# Side-chain substitutions in a minibinder against a pyridoxamine 5'-phosphate oxidase N-terminal domain-containing protein

Target sequence: MDKLLAFLESQRLLVIASADNEPWIANVFYGIDANFKLYFISNQETKHSQQILESPMIAFSVAWYNPSNHKDRKAVQGKGLCRIAKNNEEIETGIRLHNTNFPEFADRITVEWAKNASNLSKVWVVEPTYMKFWNDGLYGDDETKEFIFDK

Starting binder, 67 residues: MKSKYTDEEILSIAQAFFDKYGKDFDGMFLAHLLAAIAENDYGMSLDELKRAVSIAFDNGLVPKAGR

Predicted complex (target, then binder):
């Protein structure tokens, strides 16, 4: 668990797979908390956001690619439930994590900005149910570790 | 801290970027990429990056992308 969290904290890009009648994929930048909840900011009118509102089950991927050594692989494949942040605590957590990861946004991406009811950009939360962690440095070639999240 | 770029230059860079990619990607994703490009290709400091982000938001570039 600590090695999984450390890897996810070291990354910034989350690829999410959403679907309603057809599959879709989106690239978002995320933060992660100690409970493995993933936070990202998206405009709720985007296609992936609209699909998630209709069908909240998503798959996701976080991968690191080493162009100098193809056998040094690190990745997470997972699934979970994705939703808009449900209270001020989750909004505040998502903004704090985002701005820790991307301090260049800290003056504009504020809690007040995120709480504004007319703002179409929302803090989104992924509650993971499953992650498969691939890490050649920890597990060697062809080995993964699976993590189940009680929901 | 001396800025290498005027607000007009930063807006021009940001506008061209969002005009090119704004229909295809989430606006926050593009905003992060703009900041990365500004840092890596234009050598902007953190203070200049904050200004570039503010310019993009103040000119409505981010809320429109991905629609």
């Amino acid at each position: 668990m600590d090695k999984l969290l450390a890897f996810l904290e070291s990354q910034r890009l989350l690829v999410i797979a959403s679907a309603d009648n057809e599959p879709w994929i989106a690239n978002v930048f995320y933060g992660i908390d100690a409970n493995f909840k993933l936070y990202f900011i998206s405009n709720q009118e985007t296609k992936h956001s609209q699909q998630i509102l209709e069908s909240p089950m998503i798959a996701f991927s976080v991968a690191w690619y080493n162009p100098s050594n193809h056998k040094d692989r690190k990745a997470v494949q997972g699934k979970g439930l994705c939703r808009i942040a449900k209270n001020n605590e989750e909004i505040e957590t998502g903004i704090r994590l985002h701005n820790t990861n991307f301090p260049e946004f800290a003056d504009r991406i504020t809690v007040e900005w995120a709480k504004n009811a007319s703002n179409l950009s929302k803090v989104w939360v992924v509650e993971p149910t499953y992650m498969k962690f691939w890490n050649d440095g920890l597990y060697g070639d062809d080995e993964t570790k699976e993590f189940i999240f009680d929901k | 801290m001396k800025s290498k770029y005027t607000d007009e230059e930063i807006l021009s860079i940001a506008q061209a970027f969002f005009d090119k990619y704004g229909k295809d990607f989430d606006g926050m994703f593009l905003a992060h990429l703009l900041a990365a490009i500004a840092e890596n290709d234009y050598g902007m400091s953190l203070d200049e990056l904050k200004r570039a982000v503010s310019i993009a938001f103040d000119n409505g570039l981010v809320p429109k992308a991905g629609r």

The target was a pyridoxamine 5'-phosphate oxidase N-terminal domain-containing protein, possibly represented by just one domain. Its site combined strand residues, including L13, N27, F29 and I41, with helix and loop residues between H98 and W113. The binder's helix 2 lay across both regions, while its helix 3 ran along the target's P103 to W113 stretch.

All structures and changes in binding described here came from computation, not experiment. Each variant was built from, and compared with, the incumbent, the best design up to that point.

## 1. F29Q/S54D

F29Q/S54D was predicted to weaken binding. The binder's F29, in helix 2, had packed against the target's L13, N27 and F29, and its S54, in helix 3, against the target's R108. The variant had no reliable binding pose. Glutamine probably replaced the aromatic packing poorly, and any attraction between aspartate and R108 did not rescue the pair.

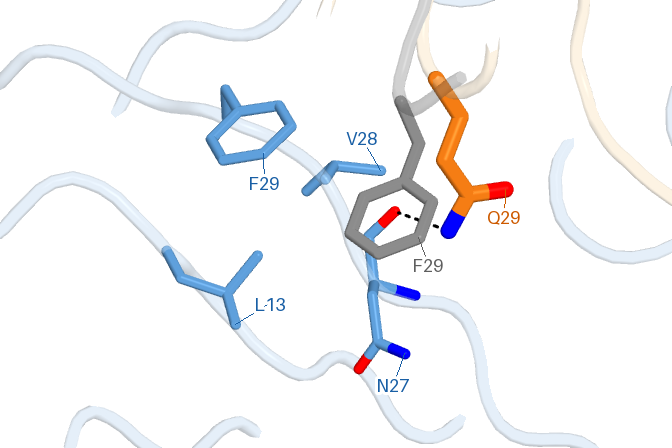
F29Q near the target's L13, N27, V28 and F29, with the old side chain gray, the new one orange and target residues blue. The close-ups each come from a single predicted structure, whose polar contacts are dashed; some don't hold up in repeat predictions, and the text doesn't count them.

## 2. H32D/V53Y

H32D/V53Y underperformed in silico. The binder's H32, in helix 2, had hydrogen-bonded to the target's H98 and packed against its F29, H98, F102 and F105. In helix 3, V53 had rested on the target's E104, F105 and R108. The variant could not be placed confidently. A carboxylate among aromatic rings could have been responsible, as could tyrosine's bulk.

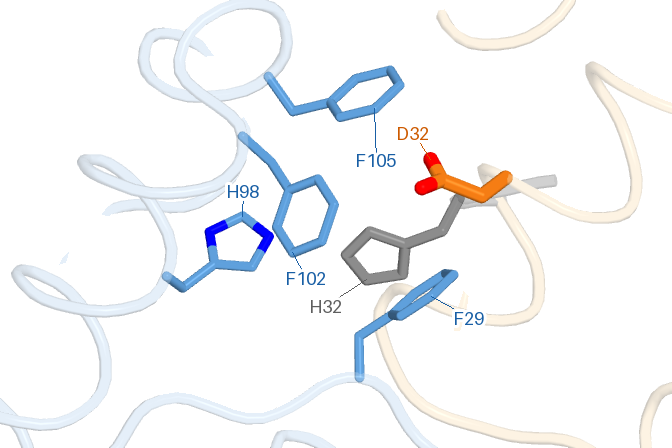
H32D among the target's F29, H98, F102 and F105.

## 3. F29E/F57R

F29E/F57R was expected to reduce affinity. Besides changing the binder's F29, it removed the helix 3 ring that had packed on the target's F105, R108, I109 and W113. No dependable pose emerged. Both substitutions put charges against largely nonpolar surfaces, where shedding water is costly, and the arginine may also have repelled R108.

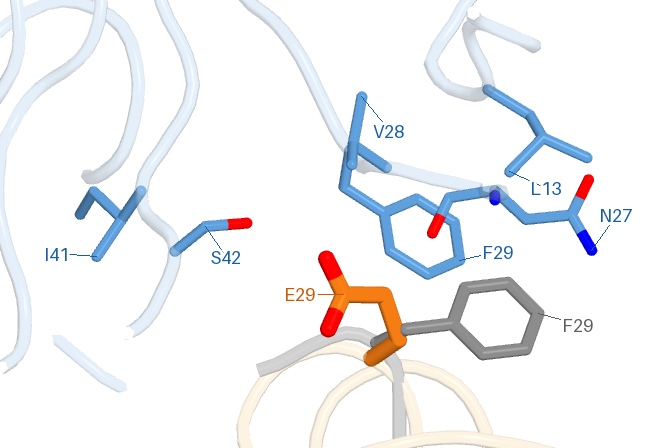
F29E beside the target's L13, N27, V28, F29, I41 and S42.

## 4. G66N

G66N left predicted binding essentially unchanged. Glycine and asparagine alike only grazed the target's T46 from the binder's helix 4, so the added amide apparently found no useful partner. The starting design remained the incumbent.

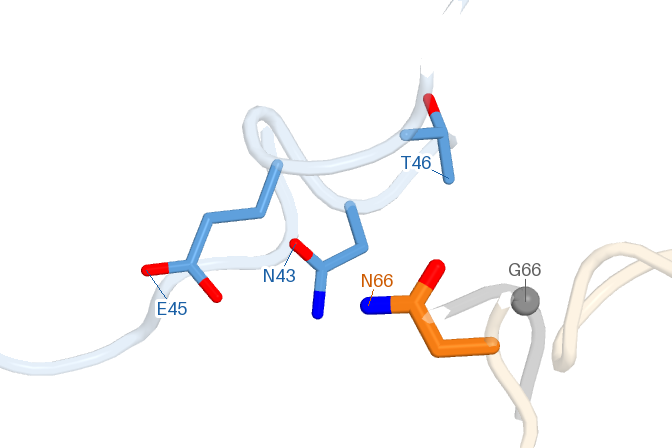
G66N near the target's N43, E45 and T46.

## 5. F25N/D26Y/L46A

With F25N/D26Y/L46A, the modelled interaction got weaker. The binder's loop residue D26 had hydrogen-bonded to the target's S42 and packed on S42 and H48. L46, in helix 3, had covered the target's P103 and E104, while F25 had made no persistent contact. The variant's pose was uncertain. Losing the carboxylate's hydrogen bond or the leucine's packing were both plausible causes.

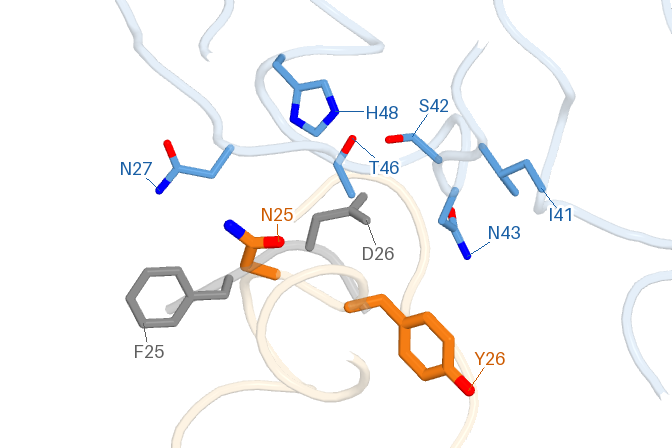
D26Y and F25N, with the variant laid onto the earlier design's pose, near the target's N27, I41, S42, N43 and H48.

## 6. M28I

M28I was predicted to strengthen binding. In the binder's helix 2, methionine had packed on the target's I41, F105 and I109, whereas isoleucine packed on I41 and W113. The binder's D26 gave up the target's S42 and H48 for a hydrogen bond to the N43 backbone, and its S54 gained a backbone hydrogen bond to R108.

Isoleucine is branched and less flexible than methionine, and may have seated the helix better on this hydrophobic patch. The variant became the incumbent.

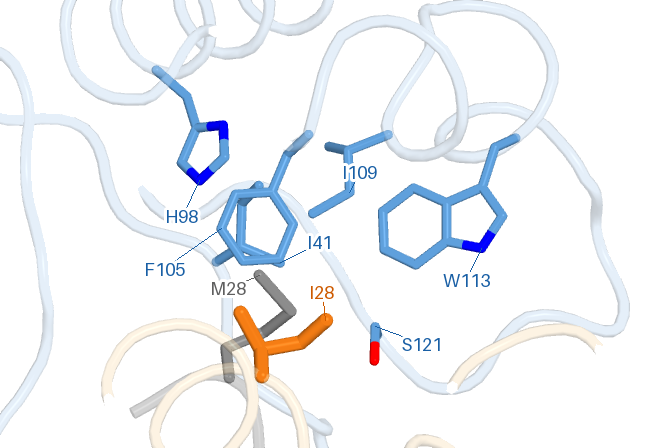
M28I near the target's I41, F105, I109 and W113.

## 7. F57Y

F57Y was expected to reduce affinity. The tyrosine kept contact with the target's R108 and I109 but lost F105 and W113. The binder's I28 also left W113, and S54 lost its backbone hydrogen bond to R108. Since only a hydroxyl had been added, this nonpolar patch seemed to accommodate a polar ring tip poorly.

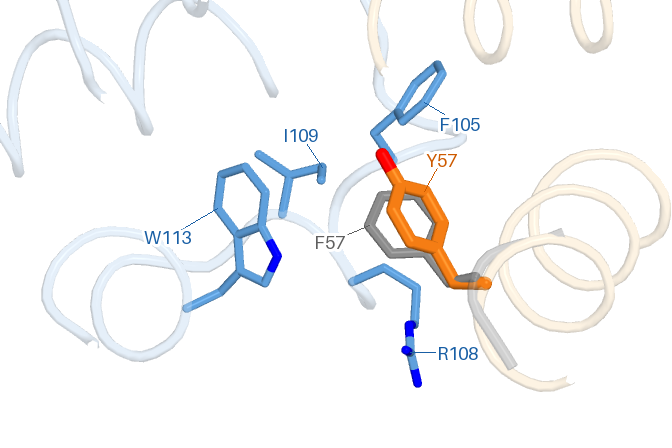
F57Y beside the target's F105, R108, I109 and W113.

## 8. S45N/K64Q/G66N

S45N/K64Q/G66N underperformed the incumbent in silico. The binder's loop position 45 stayed clear of the target. In helix 4, Q64 newly brushed the target's R108, W113 and S118 to L120, A65 packed on N119, and position 66 lost its light touch on T46. The binder's tail appeared to have shifted, but these contacts did not explain the decline.

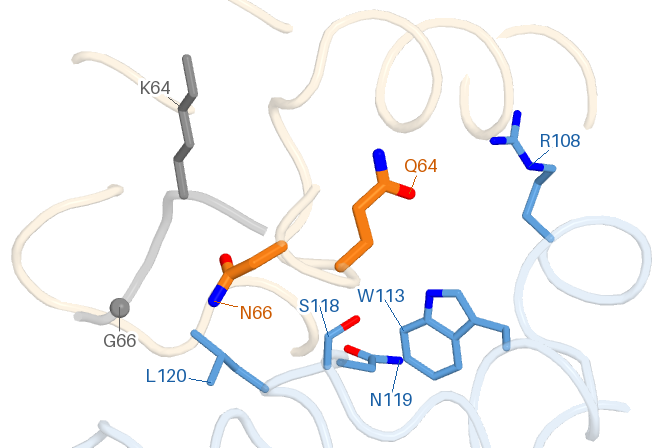
K64Q and G66N, with the old binder laid onto the new pose, near the target's R108, W113, S118, N119 and L120.

## 9. P63E/K64Q

P63E/K64Q was expected to enhance affinity. Neither helix 4 residue had touched the target consistently. Afterward, E63 just reached the target's N43 and Q64 remained clear, too little to account for the gain. Replacing proline may have altered the local backbone, or the more negative charge may have helped. Both substitutions were carried forward.

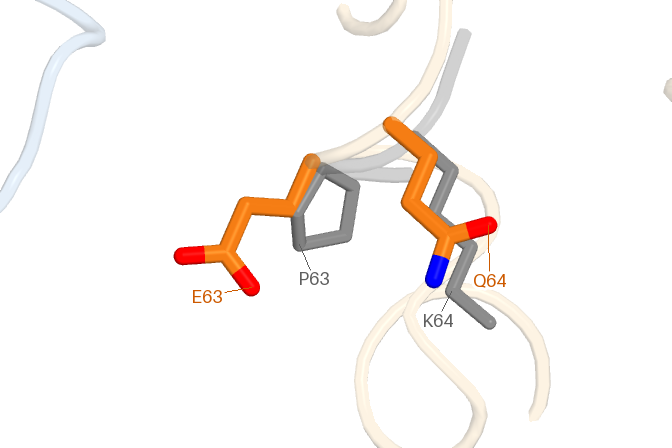
P63E and K64Q, with no target residue close enough to be drawn.

## 10. F29L/H32F

F29L/H32F was predicted to weaken binding sharply, and no credible pose was found. The binder's F29 had packed on the target's N27 and F29, and its H32 had sat in the aromatic cluster, bonded to H98. Leucine lacks a flat ring, and phenylalanine cannot make histidine's hydrogen bond. Hydrophobicity alone seemed insufficient for this pair of positions.

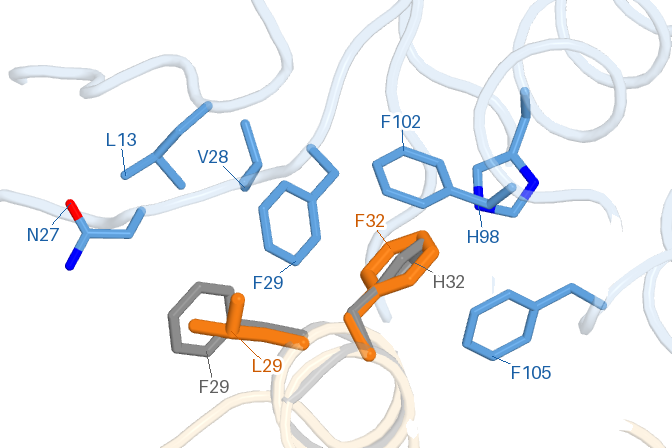
H32F and F29L facing the target's L13, N27, F29, H98, F102 and F105.

## 11. I28D/A31F/L46A

The modelled interaction got much weaker with I28D/A31F/L46A. D28 kept the target's I41 but lost W113, F31 reached only the F105 that alanine had already touched, and A46 lost P103 and E104. The binder's L33 and F57 also left the target's F29 and F105, respectively.

New contacts from the binder's D26 to S42 and its F29 to L13 did not compensate. Charge on a hydrophobic patch, crowding in helix 2 and lost leucine packing could each have contributed.

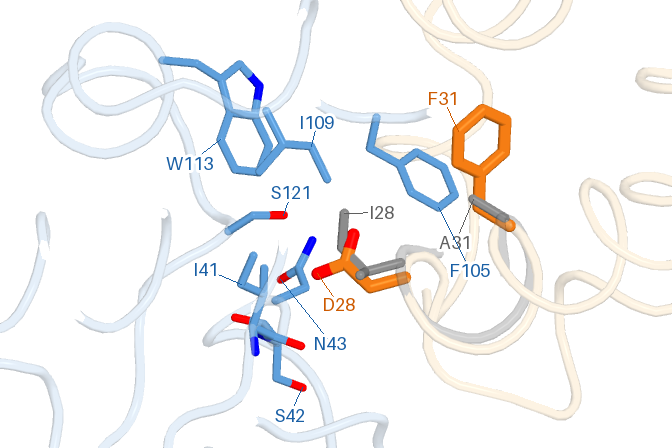
I28D and A31F near the target's I41, F105, I109 and W113.

## 12. I28T/A35E

I28T/A35E was expected to reduce affinity greatly. Threonine, branched like isoleucine but smaller and polar, held the target's I41 without reaching W113. Farther along helix 2, A35 had packed on the target's E104 and F105. Glutamate lost F105 and brought its negative charge close to E104, probably causing repulsion. The binder's L33 and F57 again lost the target's F29 and F105.

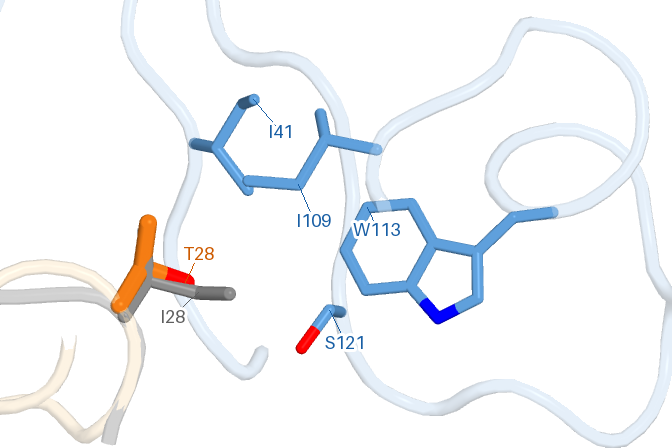
I28T near the target's I41, I109, W113 and S121.

## 13. A38L

A38L outperformed the incumbent in silico and replaced it. Neither residue at this helix 2 position made lasting contact with the target, so the interface offered no explanation. Leucine may have improved packing within the binder.

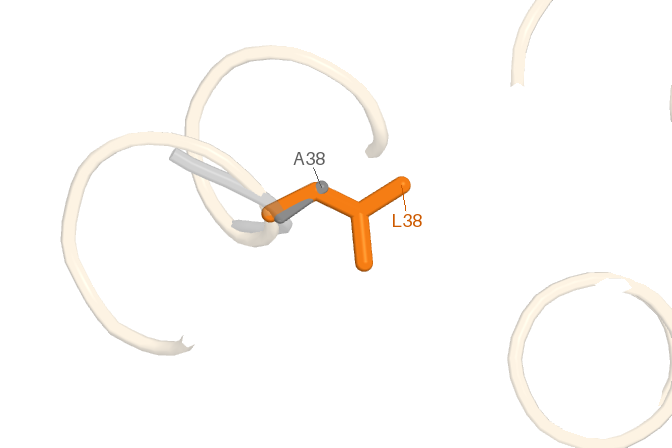
A38L, with no target residue near enough to be shown.

## 14. I37K/A56V/G66N

I37K/A56V/G66N was predicted to strengthen binding. The binder's positions 37, in helix 2, and 56, in helix 3, stayed off the target. N66 packed on the target's N43, where glycine had only skimmed T46, and the binder's F29 added contacts with L13 and V28.

Fuller packing on the strands may have helped. Because G66N alone had been neutral in the starting design, it could not simply be given the credit. All three substitutions were retained.

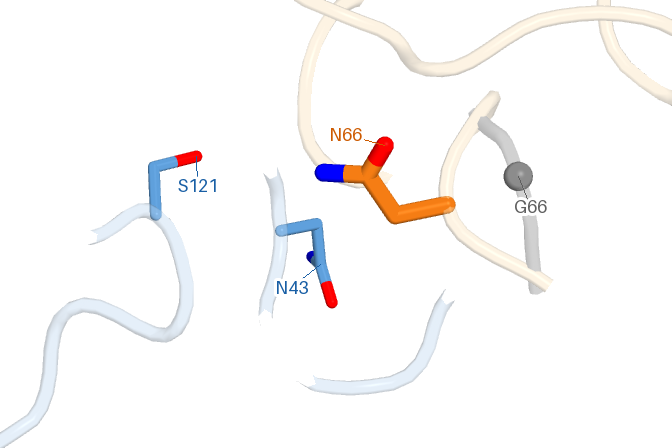
G66N beside the target's N43 and S121.

## 15. D41E/D47E/G60D

D41E/D47E/G60D made little difference to predicted affinity and was not kept. These positions, in the binder's helix 2, helix 3 and a loop, had no stable target contacts before or after. Elsewhere, the binder's N66 gained hydrogen bonds with the target's N43 and S121, and D26 packed on N43. Its F29 lost L13 and its F57 lost F105, so gains and losses may have cancelled.

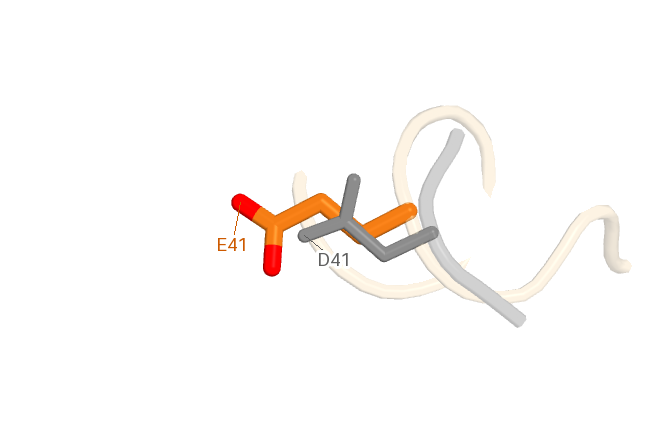
D41E, with no target residue within drawing distance.

## 16. F25Y/E39K/G60D

With F25Y/E39K/G60D, the modelled interaction got stronger. None of these binder positions, 39 in helix 2 and the others in loops, engaged the target directly. The binder's N66 gained a backbone hydrogen bond to the target's N43 and a hydrogen bond to S121, while D26 lost packing on S42.

The same bonds had appeared in variant 15 without benefit, but here the binder's phenylalanines kept their contacts, which may have made the difference. This variant became the incumbent.

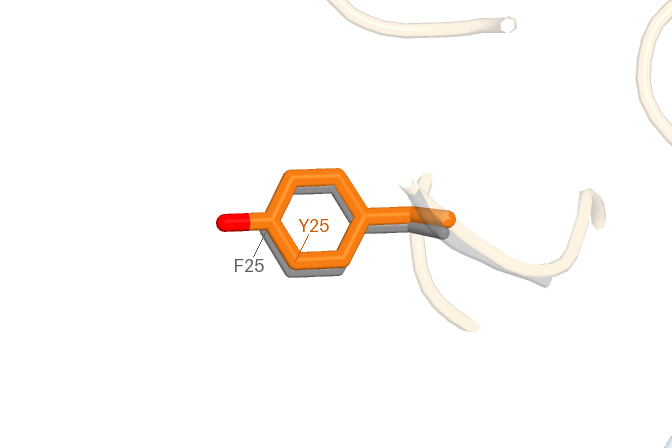
F25Y, with no target residue close enough to appear.

## 17. L46F/K50Y

L46F/K50Y was expected to reduce affinity. In the binder's helix 3, F46 covered the target's P103 and E104 as leucine had. Y50 retained lysine's contact with E104 and added packing and a hydrogen bond to D107, while D26 regained S42.

However, the binder's V53 lost its packing on R108, and S54 its backbone hydrogen bond. The larger rings may have displaced the helix, and removing lysine took a positive charge away from the acidic E104.

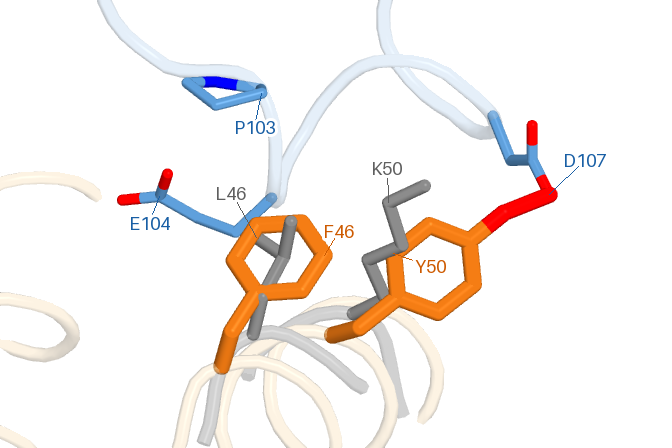
K50Y and L46F facing the target's P103, E104 and D107.

## 18. V53W/F57Y/D58S

V53W/F57Y/D58S badly underperformed in silico and yielded no trustworthy pose. All three helix 3 residues had contacted the target's R108, D58 through a salt bridge that serine could not form. Tryptophan probably crowded the space valine had filled against the target's E104 and F105, and F57Y had already been unfavorable alone.

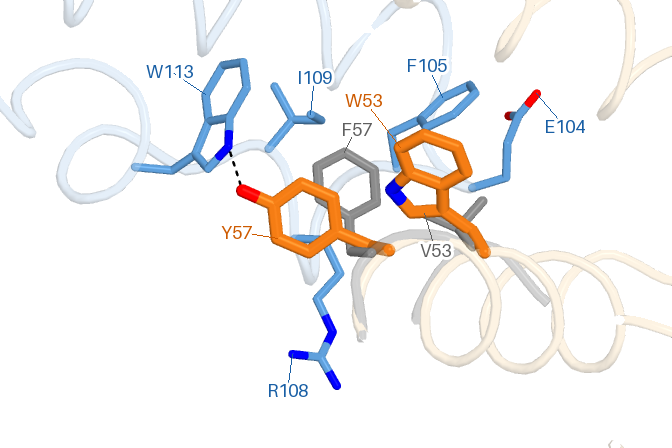
V53W and F57Y near the target's E104, F105, R108, I109 and W113.

## The final design

Variant 16 was the best overall, with a confidently modelled interface and far stronger predicted binding than the start. It carried F25Y/M28I/I37K/A38L/E39K/A56V/G60D/P63E/K64Q/G66N.

Final sequence: MKSKYTDEEILSIAQAFFDKYGKDYDGIFLAHLLAAKLKNDYGMSLDELKRAVSIVFDNDLVEQANR

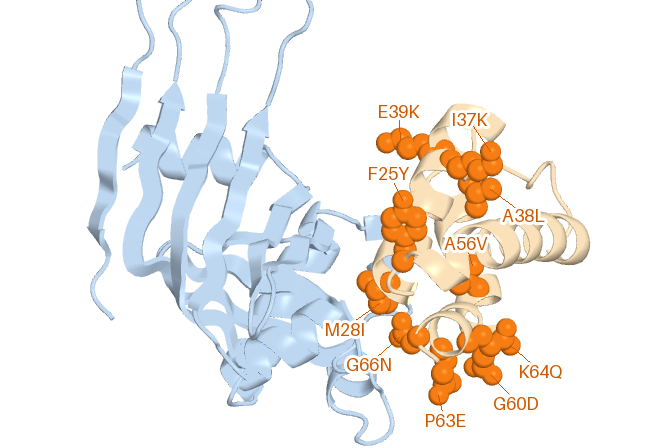
The whole final complex, with the target pale blue, the binder pale orange and side chains that differ from the start as orange spheres.

## What the target wanted from a binder

The predictions favored a closely fitted hydrophobic and aromatic core. Binder position 28 did best with isoleucine against the target's I41 and W113, and position 57 with phenylalanine against R108, I109 and W113. Single substitutions supported both preferences.

The remaining evidence came from combined substitutions and was less certain. It favored the binder's F29 on the target's strands, H32 bonded to H98, alanines at 31 and 35 against F105, and the moderately sized L46 and V53 along P103 to R108. Around this core, the preferred design placed K50 beside the target's E104, paired D58 with R108, and used D26 and N66 to hydrogen-bond with N43, with N66 also reaching S121.

The predictions disfavored variants with polar or charged replacements at binder positions 28, 29 and 57, an acid facing the target's E104, or large rings at 31, 46, 50 and 53. Several computed gains came from positions outside the interface, and extra contacts did not reliably help when existing packing was lost.